User: The target is a PBP family phospholipid-binding protein from Clostridia.

Target sequence: MNGLVVKTPAFENEGLIPKEYTGYGDDISPELHLTGIDEHAKSIIIIMDDMGHPVPAYNHWVIWNIPVMSIIPAHIPHGKTVETLSGAVQGRGYGRHRYKGPKPPFNWSHRYQFNVFTIDCMLDLPSASKKRDLLKAMNGHVLQQAELTGHYR

Starting nanobody: QVQLVESGGGLVQPGGSLRLSCAASGFDEEELIFLVMGWFRQAPGQGLEAVAAISVGNGRTYYADSVKGRFTISRDNSKNTLYLQMNSLRAEDTAVYYCAALDWEFDIGNRDDGYWGQGTLVTVSS

Folding the sequences together gives this model.
Amino acid sequence: MNGLVVKTPAFENEGLIPKEYTGYGDDISPELHLTGIDEHAKSIIIIMDDMGHPVPAYNHWVIWNIPVMSIIPAHIPHGKTVETLSGAVQGRGYGRHRYKGPKPPFNWSHRYQFNVFTIDCMLDLPSASKKRDLLKAMNGHVLQQAELTGHYR
Amino acid sequence: QVQLVESGGGLVQPGGSLRLSCAASGFDEEELIFLVMGWFRQAPGQGLEAVAAISVGNGRTYYADSVKGRFTISRDNSKNTLYLQMNSLRAEDTAVYYCAALDWEFDIGNRDDGYWGQGTLVTVSS
């Protein structure tokens, strides 16, 4: 809503996610481009979910305390903290402390949704935290939200 | 402890039918909706092949092209039992058939992923 837009050079919104960003390839995170970031933003959060899983919005990746930046690089390193992003924290999604991309079995196609948030603070939230903990901690601090959706089959 | 027990294998003539069963036990109800259950087979000297699978959470099915129209996978939720109805059997269907319960993102060749039965031999021969 509030002017935030997220895009990627890797695929168009509602387009096909290239193999390199999936468990069938290199399983690296895509580069994300943000425009319209609020001047009061202090950090960025990414939540990536599988929208086609029997469990609704099955969480693949959570990362918070990303410093404000307009281009979030591809291939964010694995680990509980990301030094190249000023100590950003990766929590426990399906990818434990890392991006875990699409890998639907057989010929089953799913939608994968990247939700990007700007918030007005840094979070004191341990790396053992999951999506639900992150959502609770960021409540009342969210300035903007944008989403980007891709498909894989 | 999680267990998968196959039964129903045996010797059958080409064109015949068999029904394989896989009794599953030791799963929590909450675990089941995350699982893909399926039948995999391995002929002598061959790699492991996915035959048919069903998503426990939403009932979505998969069939290998080689068995479409001949085999039917089903699951009895009340008995937690997986079935494979095999009709119009061919010599090429001869293999050890394994029941498996796997996370959505399994690797077919990796037996360390998920839970596997001991296998049941199906021989199709005149």

Expert: Every structure here is computed, so each effect on binding is a prediction, not a measurement.

User: Numbering each chain sequentially, what does I33L do in the binder's CDR1?

Expert: I33 has no assignable contacts, since the starting design has no reliable placement on the target. The change is predicted to be harmless but no help. The placement stays uncertain, and I33 is retained.

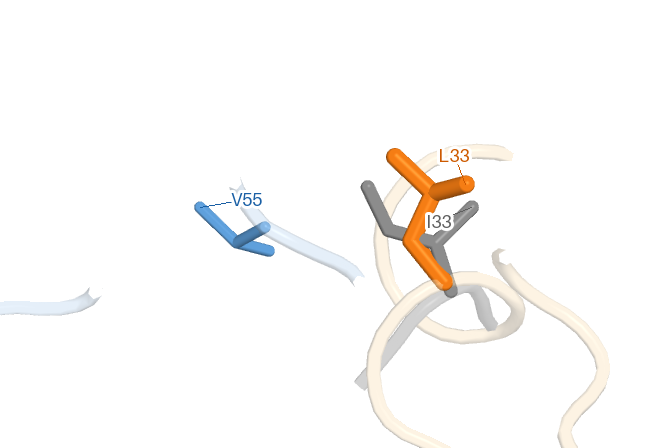
I33L is shown near target V55, with the old side chain gray, the new one orange and the target blue. In every panel, a dashed line is a polar contact in that particular model; a bond that most other predictions lack is treated as absent in the text.

User: What about F34A, next door?

Expert: F34's contacts are equally unknown. The change is predicted to improve binding greatly and is carried forward. The binder now has a defined position, with A34 grazing target H53 and V55, which suggests that phenylalanine is too bulky here.

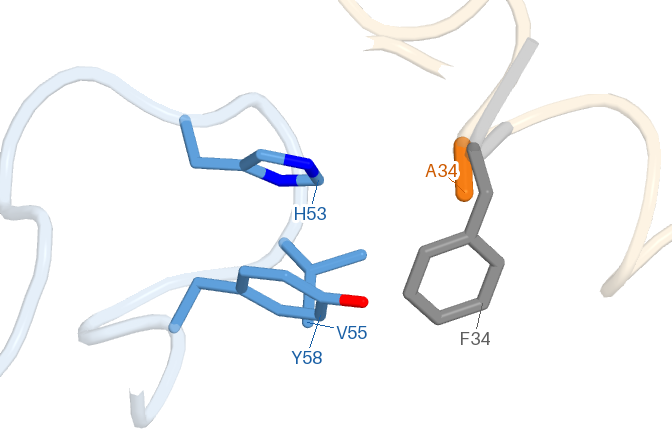
F34A is shown with target H53, V55 and Y58.

User: What does adding A34S+A53Y+R60M do?

Expert: A34 grazes target H53 and V55, while in CDR2, A53 rests against target F106 and R60 against target W108. The combination is predicted to be very harmful. No reliable complex emerges; tyrosine may overfill position 53, but its effect is not isolated.

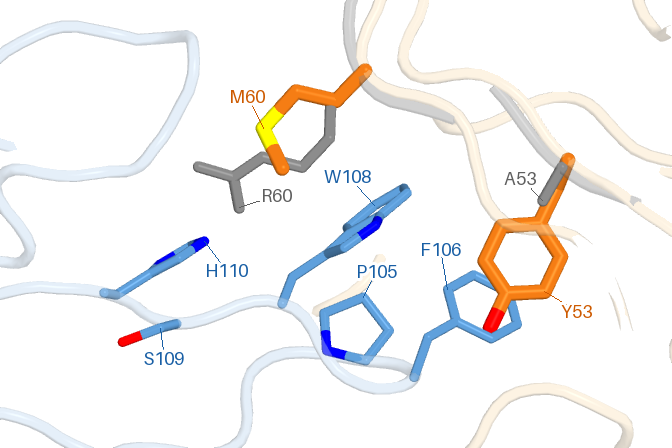
R60M and A53Y are overlaid on the earlier design's pose, near target F106 and W108.

User: And I33A+D103E?

Expert: I33 brushes target P54, and D103 in CDR3 hydrogen-bonds to target Y94. The pair is predicted to impair binding. A33 keeps the light contact, but E103 has no stable partner, so the longer acid probably misplaces its carboxylate.

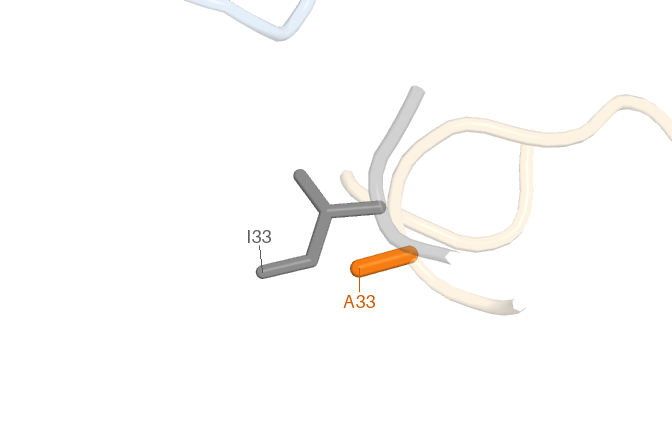
I33A is shown with no target residue close enough to draw.

User: How does Y62I+E105W fare?

Expert: Y62 in CDR2 lies against target F106 and W108. E105 in CDR3 contacts target Y94 and K103 and forms a salt bridge with target K100. This trial is predicted to impair binding severely. The binder's position becomes uncertain, plausibly from losing an aromatic contact, a charge pair or both.

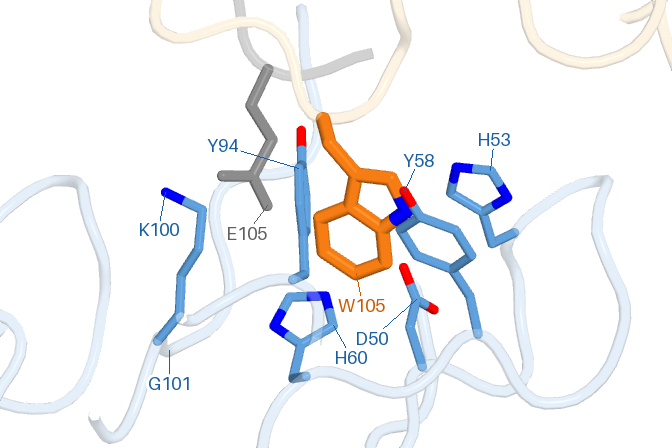
E105W is overlaid on the earlier design's pose, near target D50, Y94 and K100.

User: What happens with S55V+D107Q?

Expert: S55 in CDR2 touches target W108, and D107 in CDR3 forms a salt bridge with target K103. The pair is predicted to be harmful. V55 reaches target P54 and W108, while Q107 only skims target K103. Binder V36 and T61 lose contact with target W108, and binder N58 with target P54, so the branched valine may displace its neighbors.

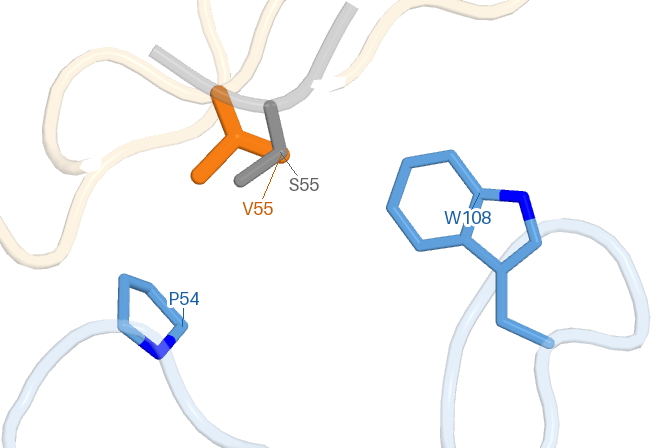
S55V is shown with target P54 and W108.

User: And Y62H+F106H?

Expert: Y62 touches target F106 and W108, while the binder's own F106, in CDR3, meets target P105 and F106. The changes are predicted to be very harmful. No dependable pose remains, perhaps because the smaller, more polar histidines suit this hydrophobic patch poorly.

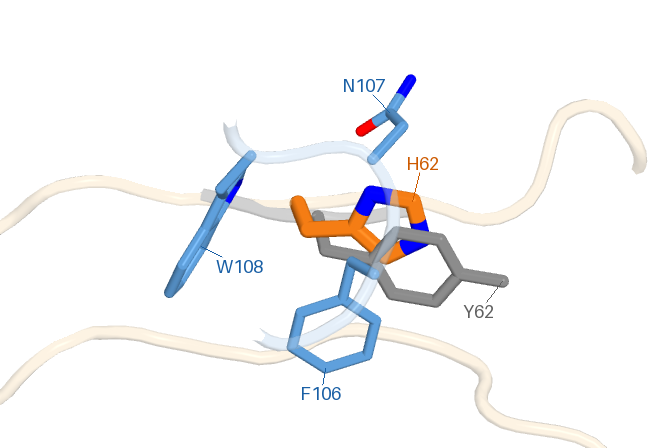
Y62H is shown with target F106, N107 and W108.

User: What about A34F+S55A+D113Y?

Expert: A34 grazes target H53 and V55, S55 touches target W108, and D113 in CDR3 has no consistent partner. Together the changes are predicted to impair binding greatly. The placement becomes unreliable, as at the start, making the restored F34 the likeliest cause.

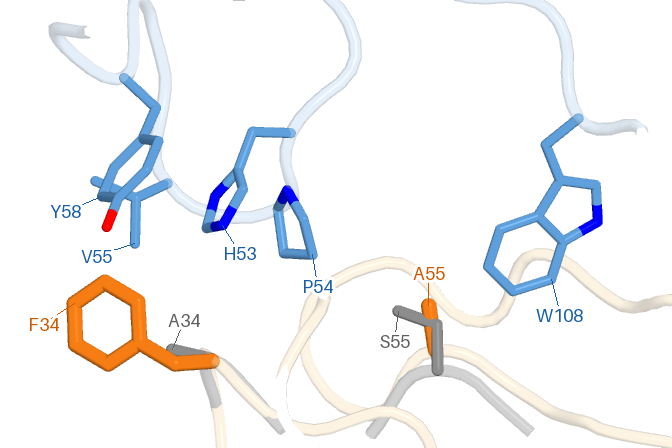
A34F and S55A are shown with target H53, V55, Y58 and W108.

User: What does W104Y+I108L do in CDR3?

Expert: W104 nestles among target H53, P54, P105, W108 and H110, while I108 makes no lasting contact. The pair is predicted to be very helpful and joins F34A in the best design so far. Y104 keeps those contacts and adds a hydrogen bond to target H110. Binder V36 now meets target F106, and E105 hydrogen-bonds to the backbone of target K103, although D107 loses its salt bridge. Since L108 still has no steady partner, tyrosine is the likelier contributor, though the trial does not separate them.

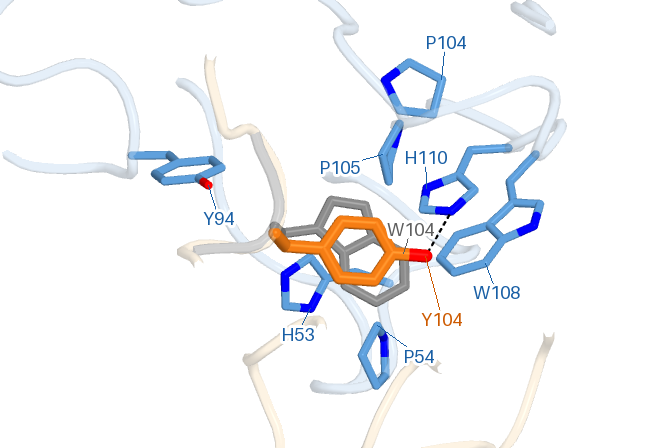
W104Y is shown with target H53, P54, P105, W108 and H110.

User: And R60W on that design?

Expert: R60 leans on target W108 and hydrogen-bonds to the backbone of target S109. The change is predicted to be harmless, with no gain, and is not kept. W60 retains only the contact with target W108, suggesting that the hydrogen bond is dispensable.

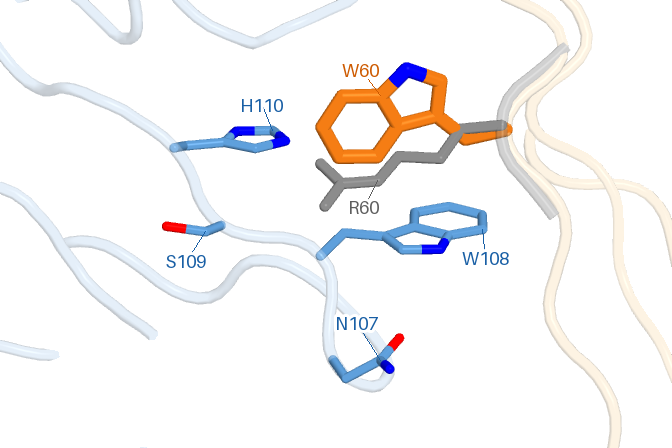
R60W is shown with target W108 and S109.

User: How about A34L+A53L+T61F?

Expert: A34 skims target H53 and V55, A53 touches target F106, and T61 in CDR2 makes a backbone hydrogen bond to target W108. The set is predicted to be very harmful. No reliable complex forms; each replacement is larger, so crowding is plausible.

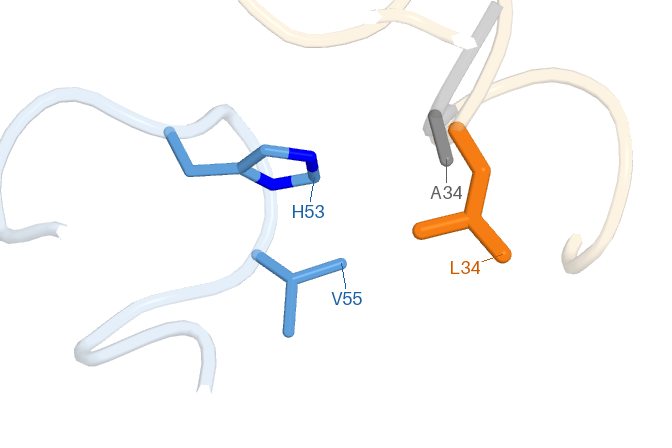
A34L is shown with target H53 and V55.

User: What does Y104V do alone?

Expert: Y104 contacts target H53, P54, P105 and W108 and hydrogen-bonds to target H110. The change is predicted to impair binding severely. The binder loses its defined position, probably because valine can neither span this pocket nor supply the hydroxyl.

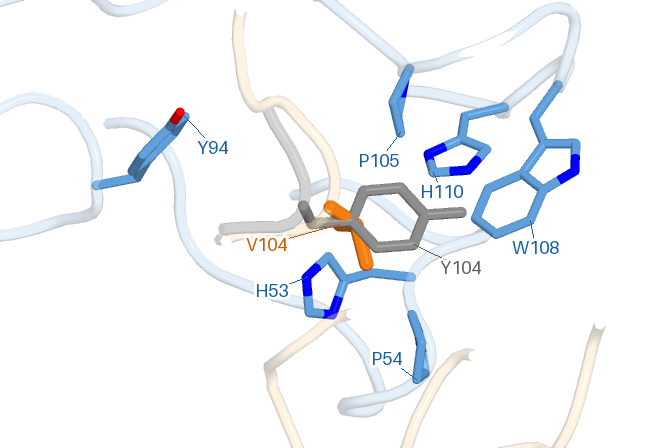
Y104V is shown with target H53, P54, P105, W108 and H110.

User: And V36W+D103W+Y104L?

Expert: V36 in CDR1 touches target F106, D103 hydrogen-bonds to target Y94, and Y104 fills the pocket by target H110. This trial is predicted to be very harmful. The pose becomes uncertain; losing the ring at 104 may suffice, though the tryptophans could also crowd the interface.

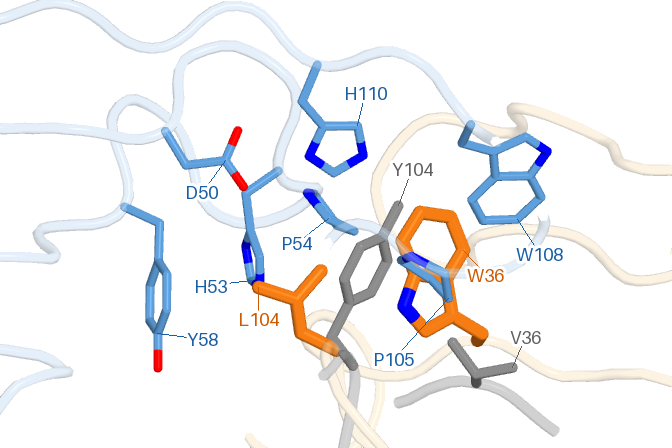
Y104L and V36W are shown with target H53, P105, W108 and H110.

User: What happens with I33L+S55A+R60K?

Expert: I33 rests on target P54, S55 and R60 touch target W108, and R60 also bonds to the backbone of target S109. The combination is predicted to improve binding, and all three changes enter the best design so far. L33 brushes target P54 and V55, while A55 and K60 stay against target W108 without the backbone bond. These contacts do not explain the gain.

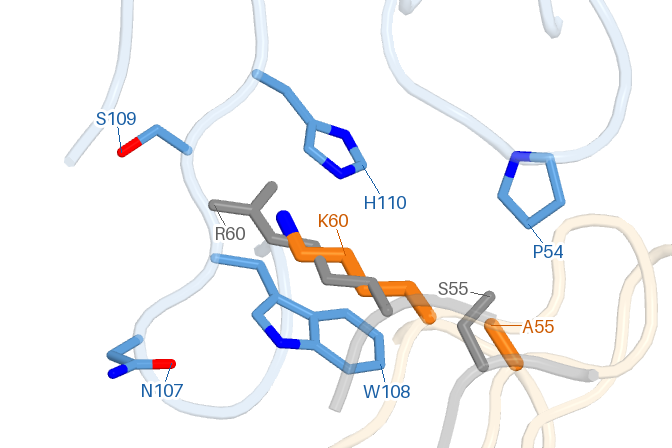
R60K and S55A are shown with target P54, W108 and S109.

User: What about L33A+A34M+K60R?

Expert: L33 brushes target P54 and V55, A34 grazes target H53, V55 and Y58, and K60 touches target W108. The set is predicted to be harmful. A33 skims only target P54, M34 presses on target Y58, and R60 still meets target W108. Bulk at 34 may contribute, but is not isolated.

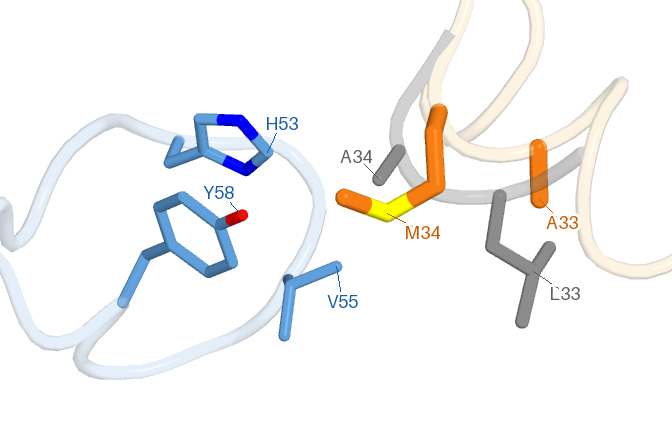
A34M and L33A are shown with target H53, V55 and Y58.

User: How does L33A+Y104T+F106L fare?

Expert: L33 lightly touches target P54 and V55, Y104 occupies the pocket by target H110, and binder F106 meets target P105 and F106. The changes are predicted to impair binding greatly. No dependable placement remains, consistent with the other variants lacking a ring at 104.

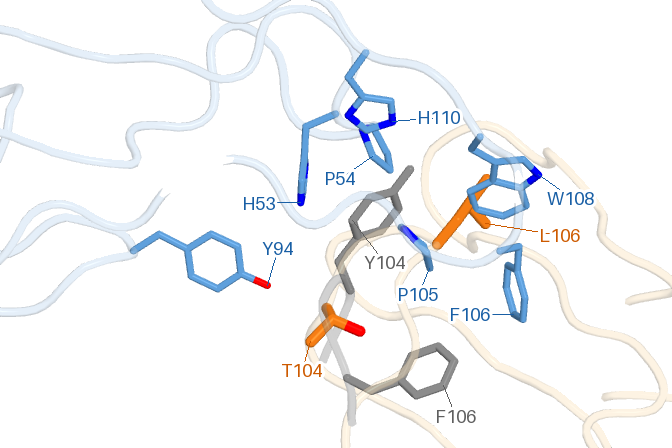
Y104T and F106L are overlaid on the earlier design's pose, near target P105, F106 and H110.

User: And K60I+D103E?

Expert: K60 lies against target W108, and D103 both touches and hydrogen-bonds to target Y94. The pair is predicted to be very harmful. I60 keeps its contact, but E103 only grazes target Y94. The lost hydrogen bond is a likely factor, as in the earlier D103E trial, though neither isolates it.

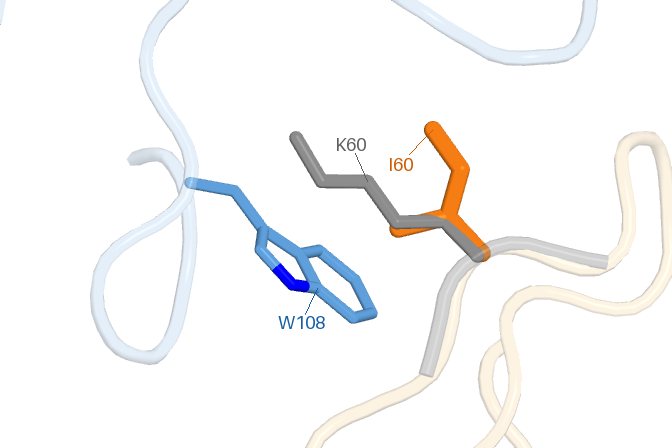
K60I is shown with target W108.

User: Which design is best overall, and what does this target want?

Expert: The best carries I33L+F34A+S55A+R60K+W104Y+I108L, a set predicted to improve binding greatly over the start, with a confidently modeled interface.

Its sequence: QVQLVESGGGLVQPGGSLRLSCAASGFDEEELLALVMGWFRQAPGQGLEAVAAIAVGNGKTYYADSVKGRFTISRDNSKNTLYLQMNSLRAEDTAVYYCAALDYEFDLGNRDDGYWGQGTLVTVSS

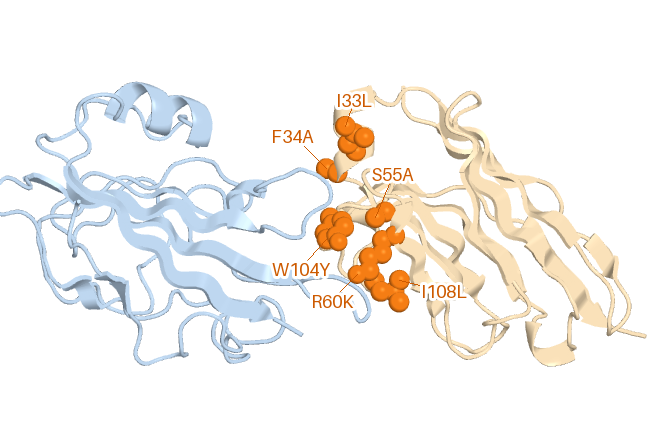
The final complex shows the target in pale blue and the binder in pale orange, with side chains that differ from the start as orange spheres.

The predictions favor an aromatic residue at binder position 104, among target H53, P54, P105, W108 and H110, where tyrosine also offers a hydrogen bond. Beside it, they favor the short acid D103 for target Y94 and E105 for target K100, even though E105 also lies near the like-charged target D50.

The target's loop residues F106 and W108 appear to want hydrophobic cover, supplied by the rings of binder Y62 and F106 and the small V36, A53 and A55. Binder position 60 accepts lysine, arginine or tryptophan against target W108, and N58 rests on target P54.

The predictions also favor keeping binder position 34 as small as alanine, and they disfavor removing the ring at 104. On the weaker evidence of combined changes, they disfavor enlarging binder positions 36, 53 or 55, lengthening D103, or replacing Y62, E105 or F106.